Reworking a nanobody against a putative pterin-4-alpha-carbinolamine dehydratase

The starting design is a nanobody that lies across two helical stretches of a putative pterin-4-alpha-carbinolamine dehydratase from Streptomycetaceae.

Target: MNVMSEREIDEHLAGLPHWTRDGDTITRLVTPIRYHAGVALIVHVADLSRLTHHHADINLSFDGVRFTLTTHDAGGVLTDADFLLAERIDQVVTGHSAAWDIAALN

Starting nanobody: QVQLVEYGGGSVQAGGYLRLSCVASGSDTDFFFSGWYRQAPGKERELVASIFSLGSTYYADSVKGRFTISRDNAKNTVYLQMNSLKPEDTAVYYCAAKPILDPGDRYWGQGTQVTVSS

Predicted complex (target, then binder):
């Protein structure tokens, strides 16, 4: 697992506009979302993370679902695994967002 | 191993168009990240456009609206359609890609010259 240069991190993050960088982490807050819909999203992302062997720190609150990515095994820095998971999380969120627009209203 | 080869470079007048192709061959051509970079003489190589495996794209501000990156997985080819070319687009264009199975391994093509004259 190779440590990414600052340029590589910027290049990858530029293609993932829902994600923001804070030091050695990248974060996406999914909001608005009802609490129970957030639980469903988390279950889906957890299953994806199990299959890909890379996991996010996940926070569920009334503000929404926050995914925070870093690679602990590499010393708490960003690696390609974080960006690969970020793209996959975005795909899952897009699928859930279509369903949630209806659920969030009701 | 993966080999990337760029095609489609050449000389055109300003306002013209070119389409670059990056053809991949080898044992692992399923890419997580593919990008087109360019390097003008005396300058650092810069990312022009990129595409992730699930279709997320990026364009540098200098080419946004004029260039389009696309991918044909059946042909293991990534394209850069360059429209409304300007003399400032003159550079050697390189493709790069990172495989899904080992995304830390970035592969580079040898580059193709694009020259845009006034």
């Amino acid at each position: 697992m190779n440590v990414m240069s600052e340029r590589e991190i910027d290049e990858h993050l530029a293609g993932l506009p829902h994600w923001t960088r804070d030091g050695d982490t990248i974060t996406r807050l999914v909001t608005p979302i009802r609490y129970h819909a957030g639980v469903a999203l988390i279950v889906h992302v957890a299953d994806l993370s199990r299959l890909t062997h890379h996991h996010a720190d996940i926070n569920l609150s009334f503000d929404g679902v926050r995914f925070t990515l870093t690679t602990h095994d590499a010393g708490g820095v960003l690696t390609d695994a974080d960006f690969l998971l970020a793209e996959r999380i975005d795909q899952v969120v897009t699928g859930h967002s279509a369903a949630w627009d209806i659920a969030a209203l009701n | 191993q993966v080999q990337l080869v760029e095609y489609g470079g050449g000389s055109v007048q300003a306002g013209g168009y070119l389409r670059l192709s990056c053809v991949a061959s080898g044992s692992d051509t399923d890419f997580f990240f593919s990008g087109w970079y360019r390097q003008a003489p005396g300058k650092e190589r810069e990312l022009v456009a990129s595409i992730f495996s699930l279709g997320s794209t990026y364009y540098a501000d200098s080419v946004k609206g004029r260039f389009t990156i696309s991918r044909d997985n059946a042909k293991n080819t990534v394209y850069l359609q360059m429209n409304s070319l300007k003399p400032e687009d003159t550079a050697v264009y390189y493709c790069a890609a990172k495989p899904i199975l080992d995304p830390g391994d970035r592969y580079w093509g040898q580059g193709t010259q694009v020259t845009v004259s006034s």

Numbering is sequential along each chain, with no antibody scheme. The binder's framework residues Y37 and L47 meet target E11, and R45 makes a backbone hydrogen bond with target R7. CDR1 rests on target H12, F83 and L84, CDR2 reaches from A14 across to E87, and CDR3 faces acidic E8, E11 and D80.

All structures and outcomes here are computed, with nothing measured in an assay. Every change is to the binder, and each step is compared with the parent, the best design so far.

Step 1 is S53A/K98V/R106K. S53 hydrogen-bonds to target E87, K98 pairs with target E8 and D80 and bonds to H12, and R106 pairs with target E8 and E11. This trio on the target: probable severe impairment. No reliable pose emerges. Losing K98's positive charge among those acids is a plausible cause, though the changes can't be separated.

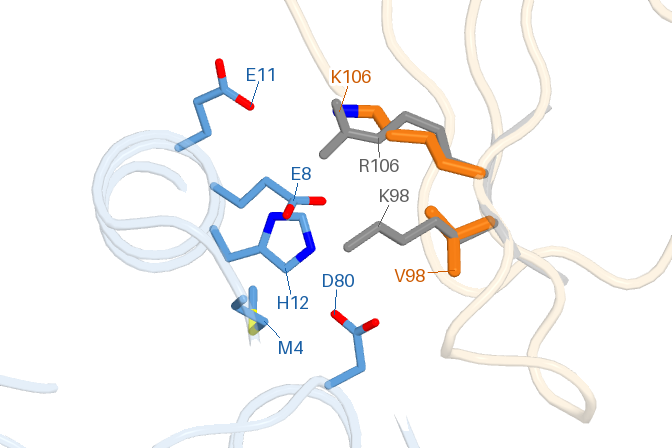
K98V/R106K overlaid on the parent's pose near target E8, E11, H12 and D80, with old side chains gray, new ones orange and target residues blue. Dashes in these pictures mark polar contacts in a single prediction; only those that persist from model to model count as bonds in the text.

Step 2 is L54G in CDR2, where leucine packs against target E87, R88 and Q91 and makes a backbone hydrogen bond to E87. The short version: better predicted binding, making this the parent. Glycine keeps the backbone bond, and binder I100 now packs against target L84. Leucine may have been a poor match for such polar neighbors, or glycine may let the loop settle more easily.

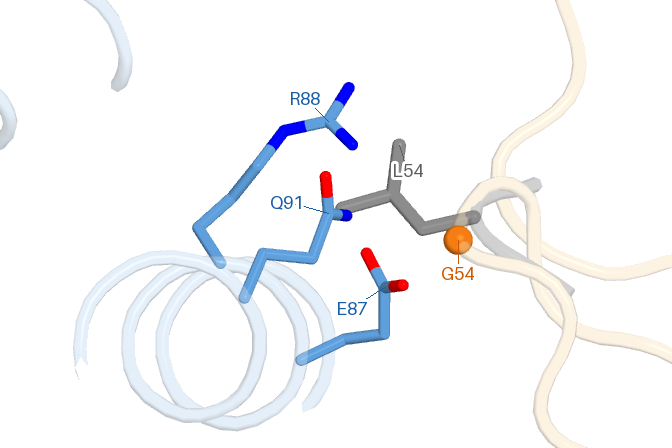
L54G beside target E87, R88 and Q91.

Step 3 is F33L/G54A/G104T. F33 rests on target H12, while the glycines make backbone hydrogen bonds, G54 to target E87 and G104 to target N2. This variant is expected to show much weaker binding than the parent. Its placement becomes uncertain. It gives up both an aromatic partner for histidine and glycine's flexibility, and either could matter.

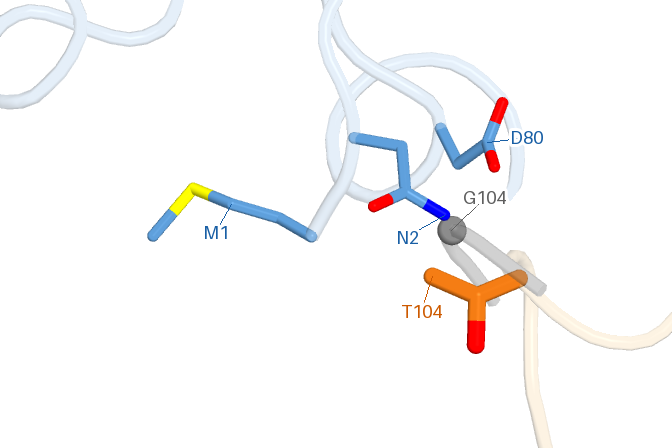
G104T near target M1, N2 and D80.

Step 4 is G54S/P103N/G104K, replacing the same glycines plus the proline that lies against target D80 and L84. Bottom line: far poorer predicted binding. The model finds no convincing complex, perhaps because replacing adjacent proline and glycine reshapes CDR3.

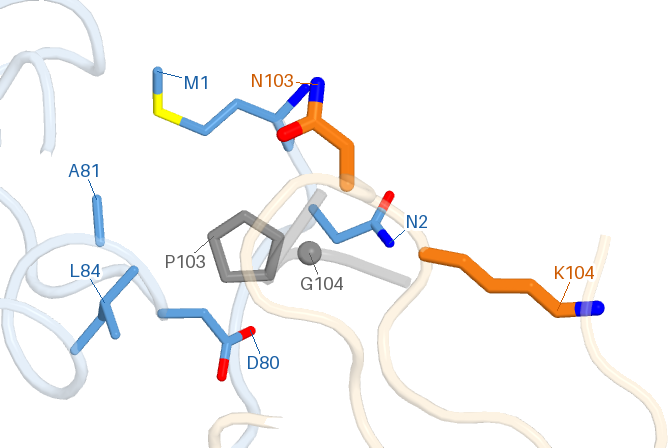
P103N/G104K overlaid on the parent's pose near target N2, D80 and L84.

Step 5 is F52Y alone. The phenylalanine nestles among target H12, G15, L16 and E87. F52Y on the target: probably a major setback. There is no dependable pose to inspect, so the contacts offer no explanation for why an added hydroxyl costs so much in this parent.

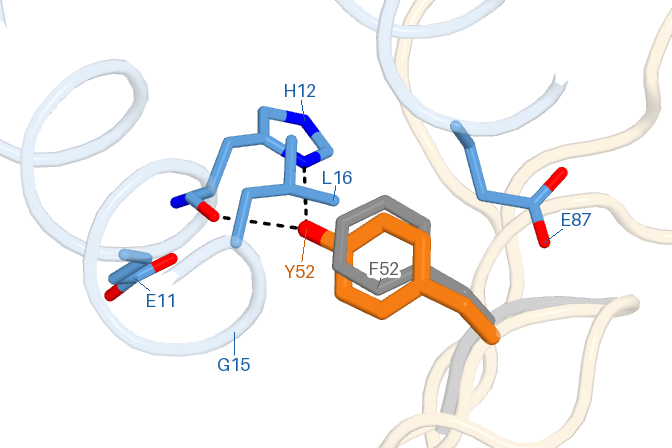
F52Y with target H12, G15, L16 and E87.

Step 6 is F32L/F33M/Y58R. These rings cover target F83 and L84, H12, and A14, respectively. In short: much worse modelled binding. The binder no longer docks convincingly. Flexible side chains may cover these surfaces less well than flat rings, but no single change can be blamed.

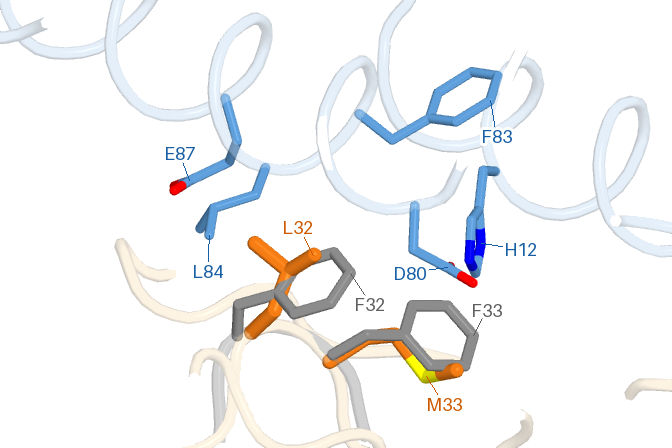
F32L/F33M overlaid on the parent's pose near target H12, F83 and L84.

Step 7 is F33Y alone, on the ring that leans against target H12. The F33Y variant is expected to bind far more weakly than the parent. No trustworthy pose results, and the old contact doesn't reveal why tyrosine fares so badly here.

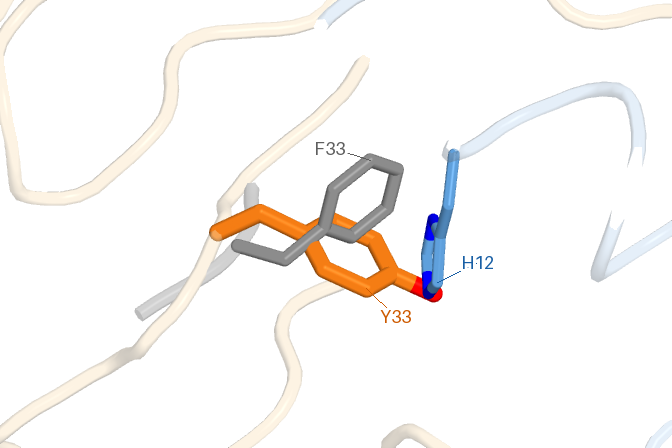
F33Y overlaid on the parent's pose beside target H12.

Step 8 is F33H/G54N/Y58N, at the positions touching target H12, E87 and A14. Bottom line on this set: much poorer binding is predicted. The complex is left unresolved, possibly because smaller, more polar side chains at binder positions 33 and 58 bury less surface.

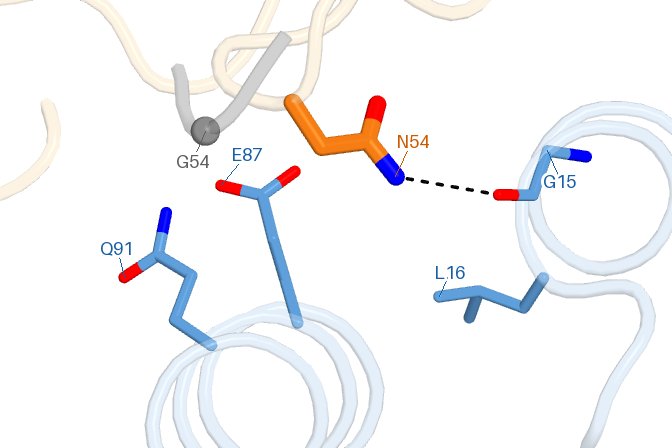
G54N near target G15, L16, E87 and Q91.

Step 9 is S53K/I100G/P103E. S53 hydrogen-bonds to target E87, I100 touches target L84, and P103 touches target D80 and L84. These changes on the target: probable heavy impairment. The model can't settle on a pose. Glycine strips away hydrophobic contact and glutamate brings negative charge toward target D80, both reasonable suspects.

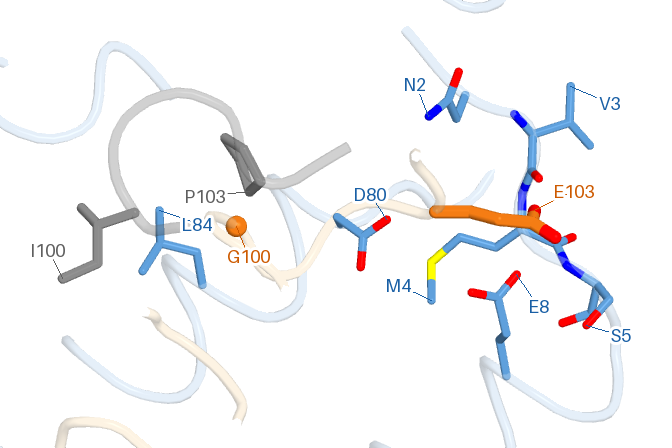
P103E/I100G overlaid on the parent's pose near target E8, D80 and L84.

Step 10 is F52Y/G54A/Y58N, covering the CDR2 contacts with target H12, G15, L16, E87 and A14. The short version: far worse computed binding. Again the placement is unreliable. F52Y did this to the same parent by itself, so we learn little about the other two changes.

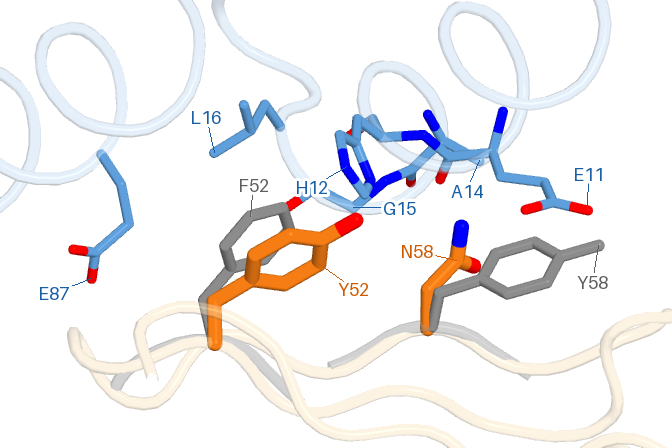
F52Y/Y58N overlaid on the parent's pose near target H12, A14, L16 and E87.

Step 11 is F32Y alone, where the ring sits on target F83 and L84. The F32Y variant is predicted to bind more strongly than the parent, and it takes over. Tyrosine keeps that packing and adds hydrogen bonds and packing with target H12 and D80, while binder I100 eases off L84. The position seems to border both greasy and polar surface, which suits a ring tipped with a hydroxyl.

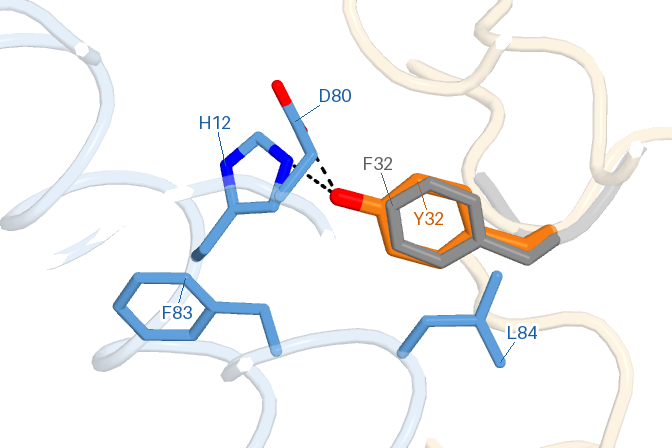
F32Y with target H12, D80, F83 and L84.

Step 12 is F33Y/F52Y/I100L. F33 lies on target H12, F52 among target H12, G15, L16 and E87, and I100 only grazes target L84 and R88. Bottom line: improved predicted binding, and a new parent. Y33 stays on H12, Y52 bonds to that histidine's backbone and also reaches target F83, and L100 packs against L84. Binder G55 and S56 gain hydrogen bonds to target E87. In exchange, binder Y32 leaves F83, and K98 and G104 lose their bonds to target H12 and N2.

Both new tyrosines did badly as single changes earlier, so context evidently matters. Binder Y32, L100 or the pairing itself may be what accommodates them.

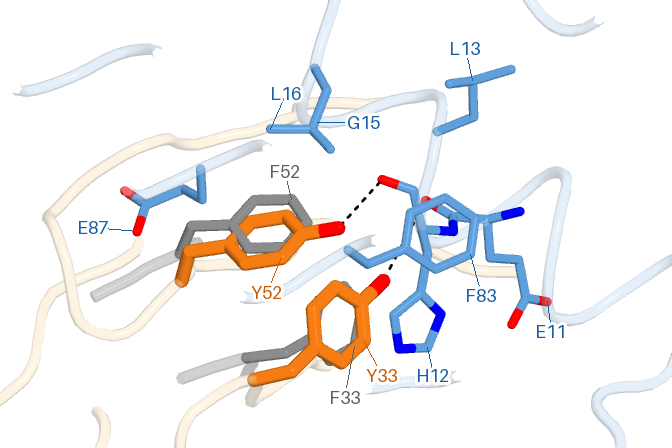
F52Y/F33Y with target H12, G15, L16, F83 and E87.

Step 13 is Y32D/S53L/G55D/Y58I. Y32 bonds to target H12 and D80 and packs on L84, S53 skims target E87 and R88, G55 makes a backbone bond to E87, and Y58 covers target A14. This combination on the target: probably a large loss. No credible pose remains. Aspartates next to target D80 and E87 could well be repelled, on top of the lost rings.

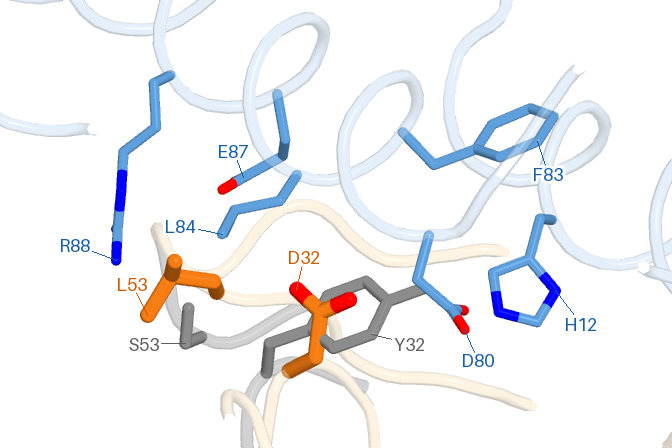
Y32D/S53L overlaid on the parent's pose near target H12, D80, L84 and E87.

Step 14 is Y32F, removing the hydroxyl from the residue bonded to target H12 and D80. Put briefly: much worse predicted binding. The model loses its grip on the pose. Phenylalanine was workable in the earlier designs, so the interface seems to have come to rely on this hydroxyl since step 12.

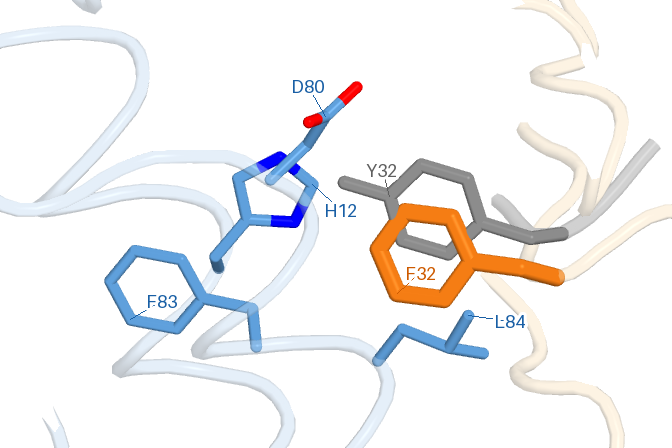
Y32F with target H12, D80, F83 and L84.

Step 15 is F31L/Y33W/S53Q/D105S. Y33 lies against target H12, S53 only brushes target E87 and R88, and F31 and D105 have no consistent contact. This variant is expected to show stronger binding than the parent, and is carried forward. W33 stays on H12, Q53 remains peripheral, L31 makes no lasting contact and S105 grazes target N2. Binder K98 regains its bond to H12, while binder E44 loses a salt bridge to target R7. A broader ring or less negative charge near an acidic surface could explain the gain, but neither is isolated.

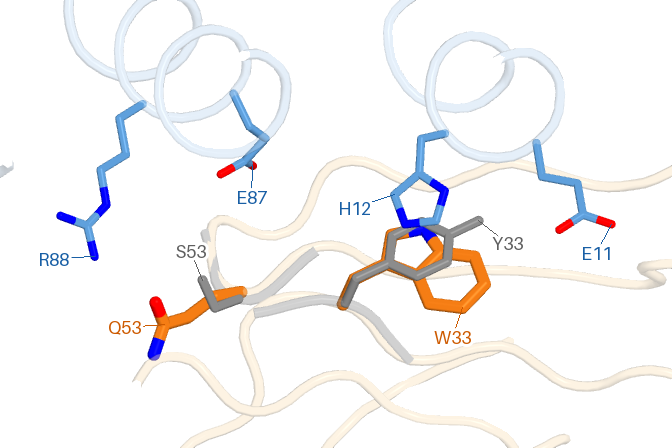
Y33W/S53Q with target E11, H12, E87 and R88.

Step 16 is G104S, at a glycine now only just in reach of target N2 and D80. Bottom line on G104S: predicted binding is essentially unaffected, so the parent stays. Serine makes the same glancing contacts, suggesting room for a small side chain at this edge.

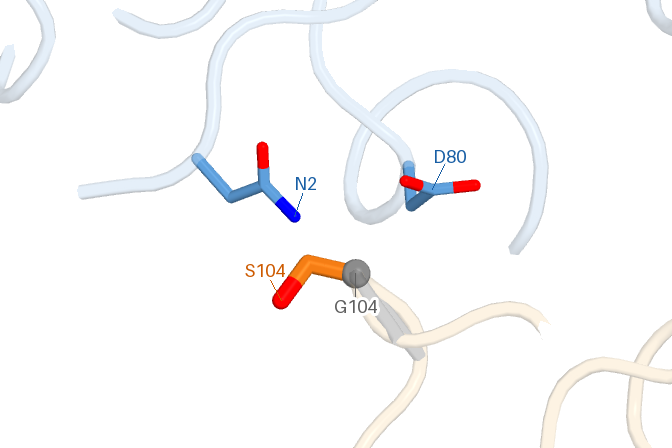
G104S beside target N2 and D80.

Step 17 is Y32N/P103E/G104I. Y32 bonds to target D80 and packs on D80 and L84, P103 rests on D80, and G104 skims target N2 and D80. These changes on the target: probable severe impairment. No believable complex forms in the model. Asparagine probably lacks tyrosine's reach, and glutamate again approaches target D80, though the individual costs are unknown.

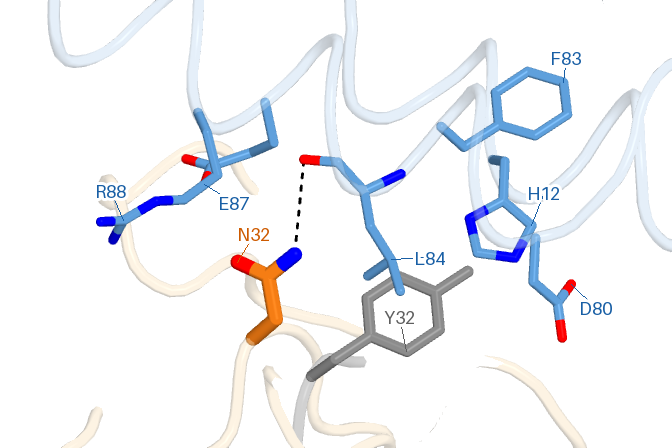
Y32N with target H12, D80, F83 and L84.

The best design is the one from step 15, carrying F31L/F32Y/F33W/F52Y/S53Q/L54G/I100L/D105S relative to the start. It is predicted to bind far better than the starting design, with a confidently modelled interface.

Final nanobody: QVQLVEYGGGSVQAGGYLRLSCVASGSDTDLYWSGWYRQAPGKERELVASIYQGGSTYYADSVKGRFTISRDNAKNTVYLQMNSLKPEDTAVYYCAAKPLLDPGSRYWGQGTQVTVSS

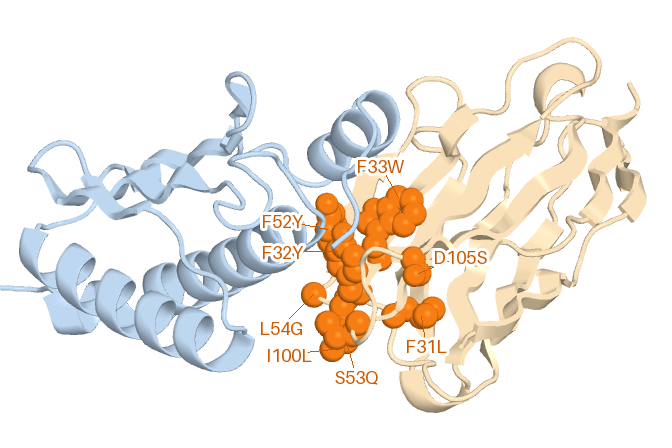
The final complex, with the target pale blue, the binder pale orange and side chains that differ from the start as orange spheres.

For this target, the predictions favor aromatic binder residues around target H12 and the hydrophobic patch beside it. The clearest case is tyrosine at binder position 32, bonding to target D80 while covering L84. W33 on target H12, Y52 against its backbone and L100 on target L84 work in combination. Glycine is favored over leucine at binder position 54, in a turn where G54, G55 and S56 hydrogen-bond to target E87.

Every improved design also keeps binder K98 and R106 facing target E8, E11 and D80, along with the framework contacts, Y58 on target A14 and P103 on target D80, though none is tested alone. Binder position 104 tolerates serine. The predictions argue against removing the hydroxyl at 32 or introducing tyrosine singly at 33 or 52 while 32 is phenylalanine. More tentatively, since the evidence comes from grouped changes, they disfavor non-aromatic replacements for the interface rings and new acidic side chains near target D80 or E87.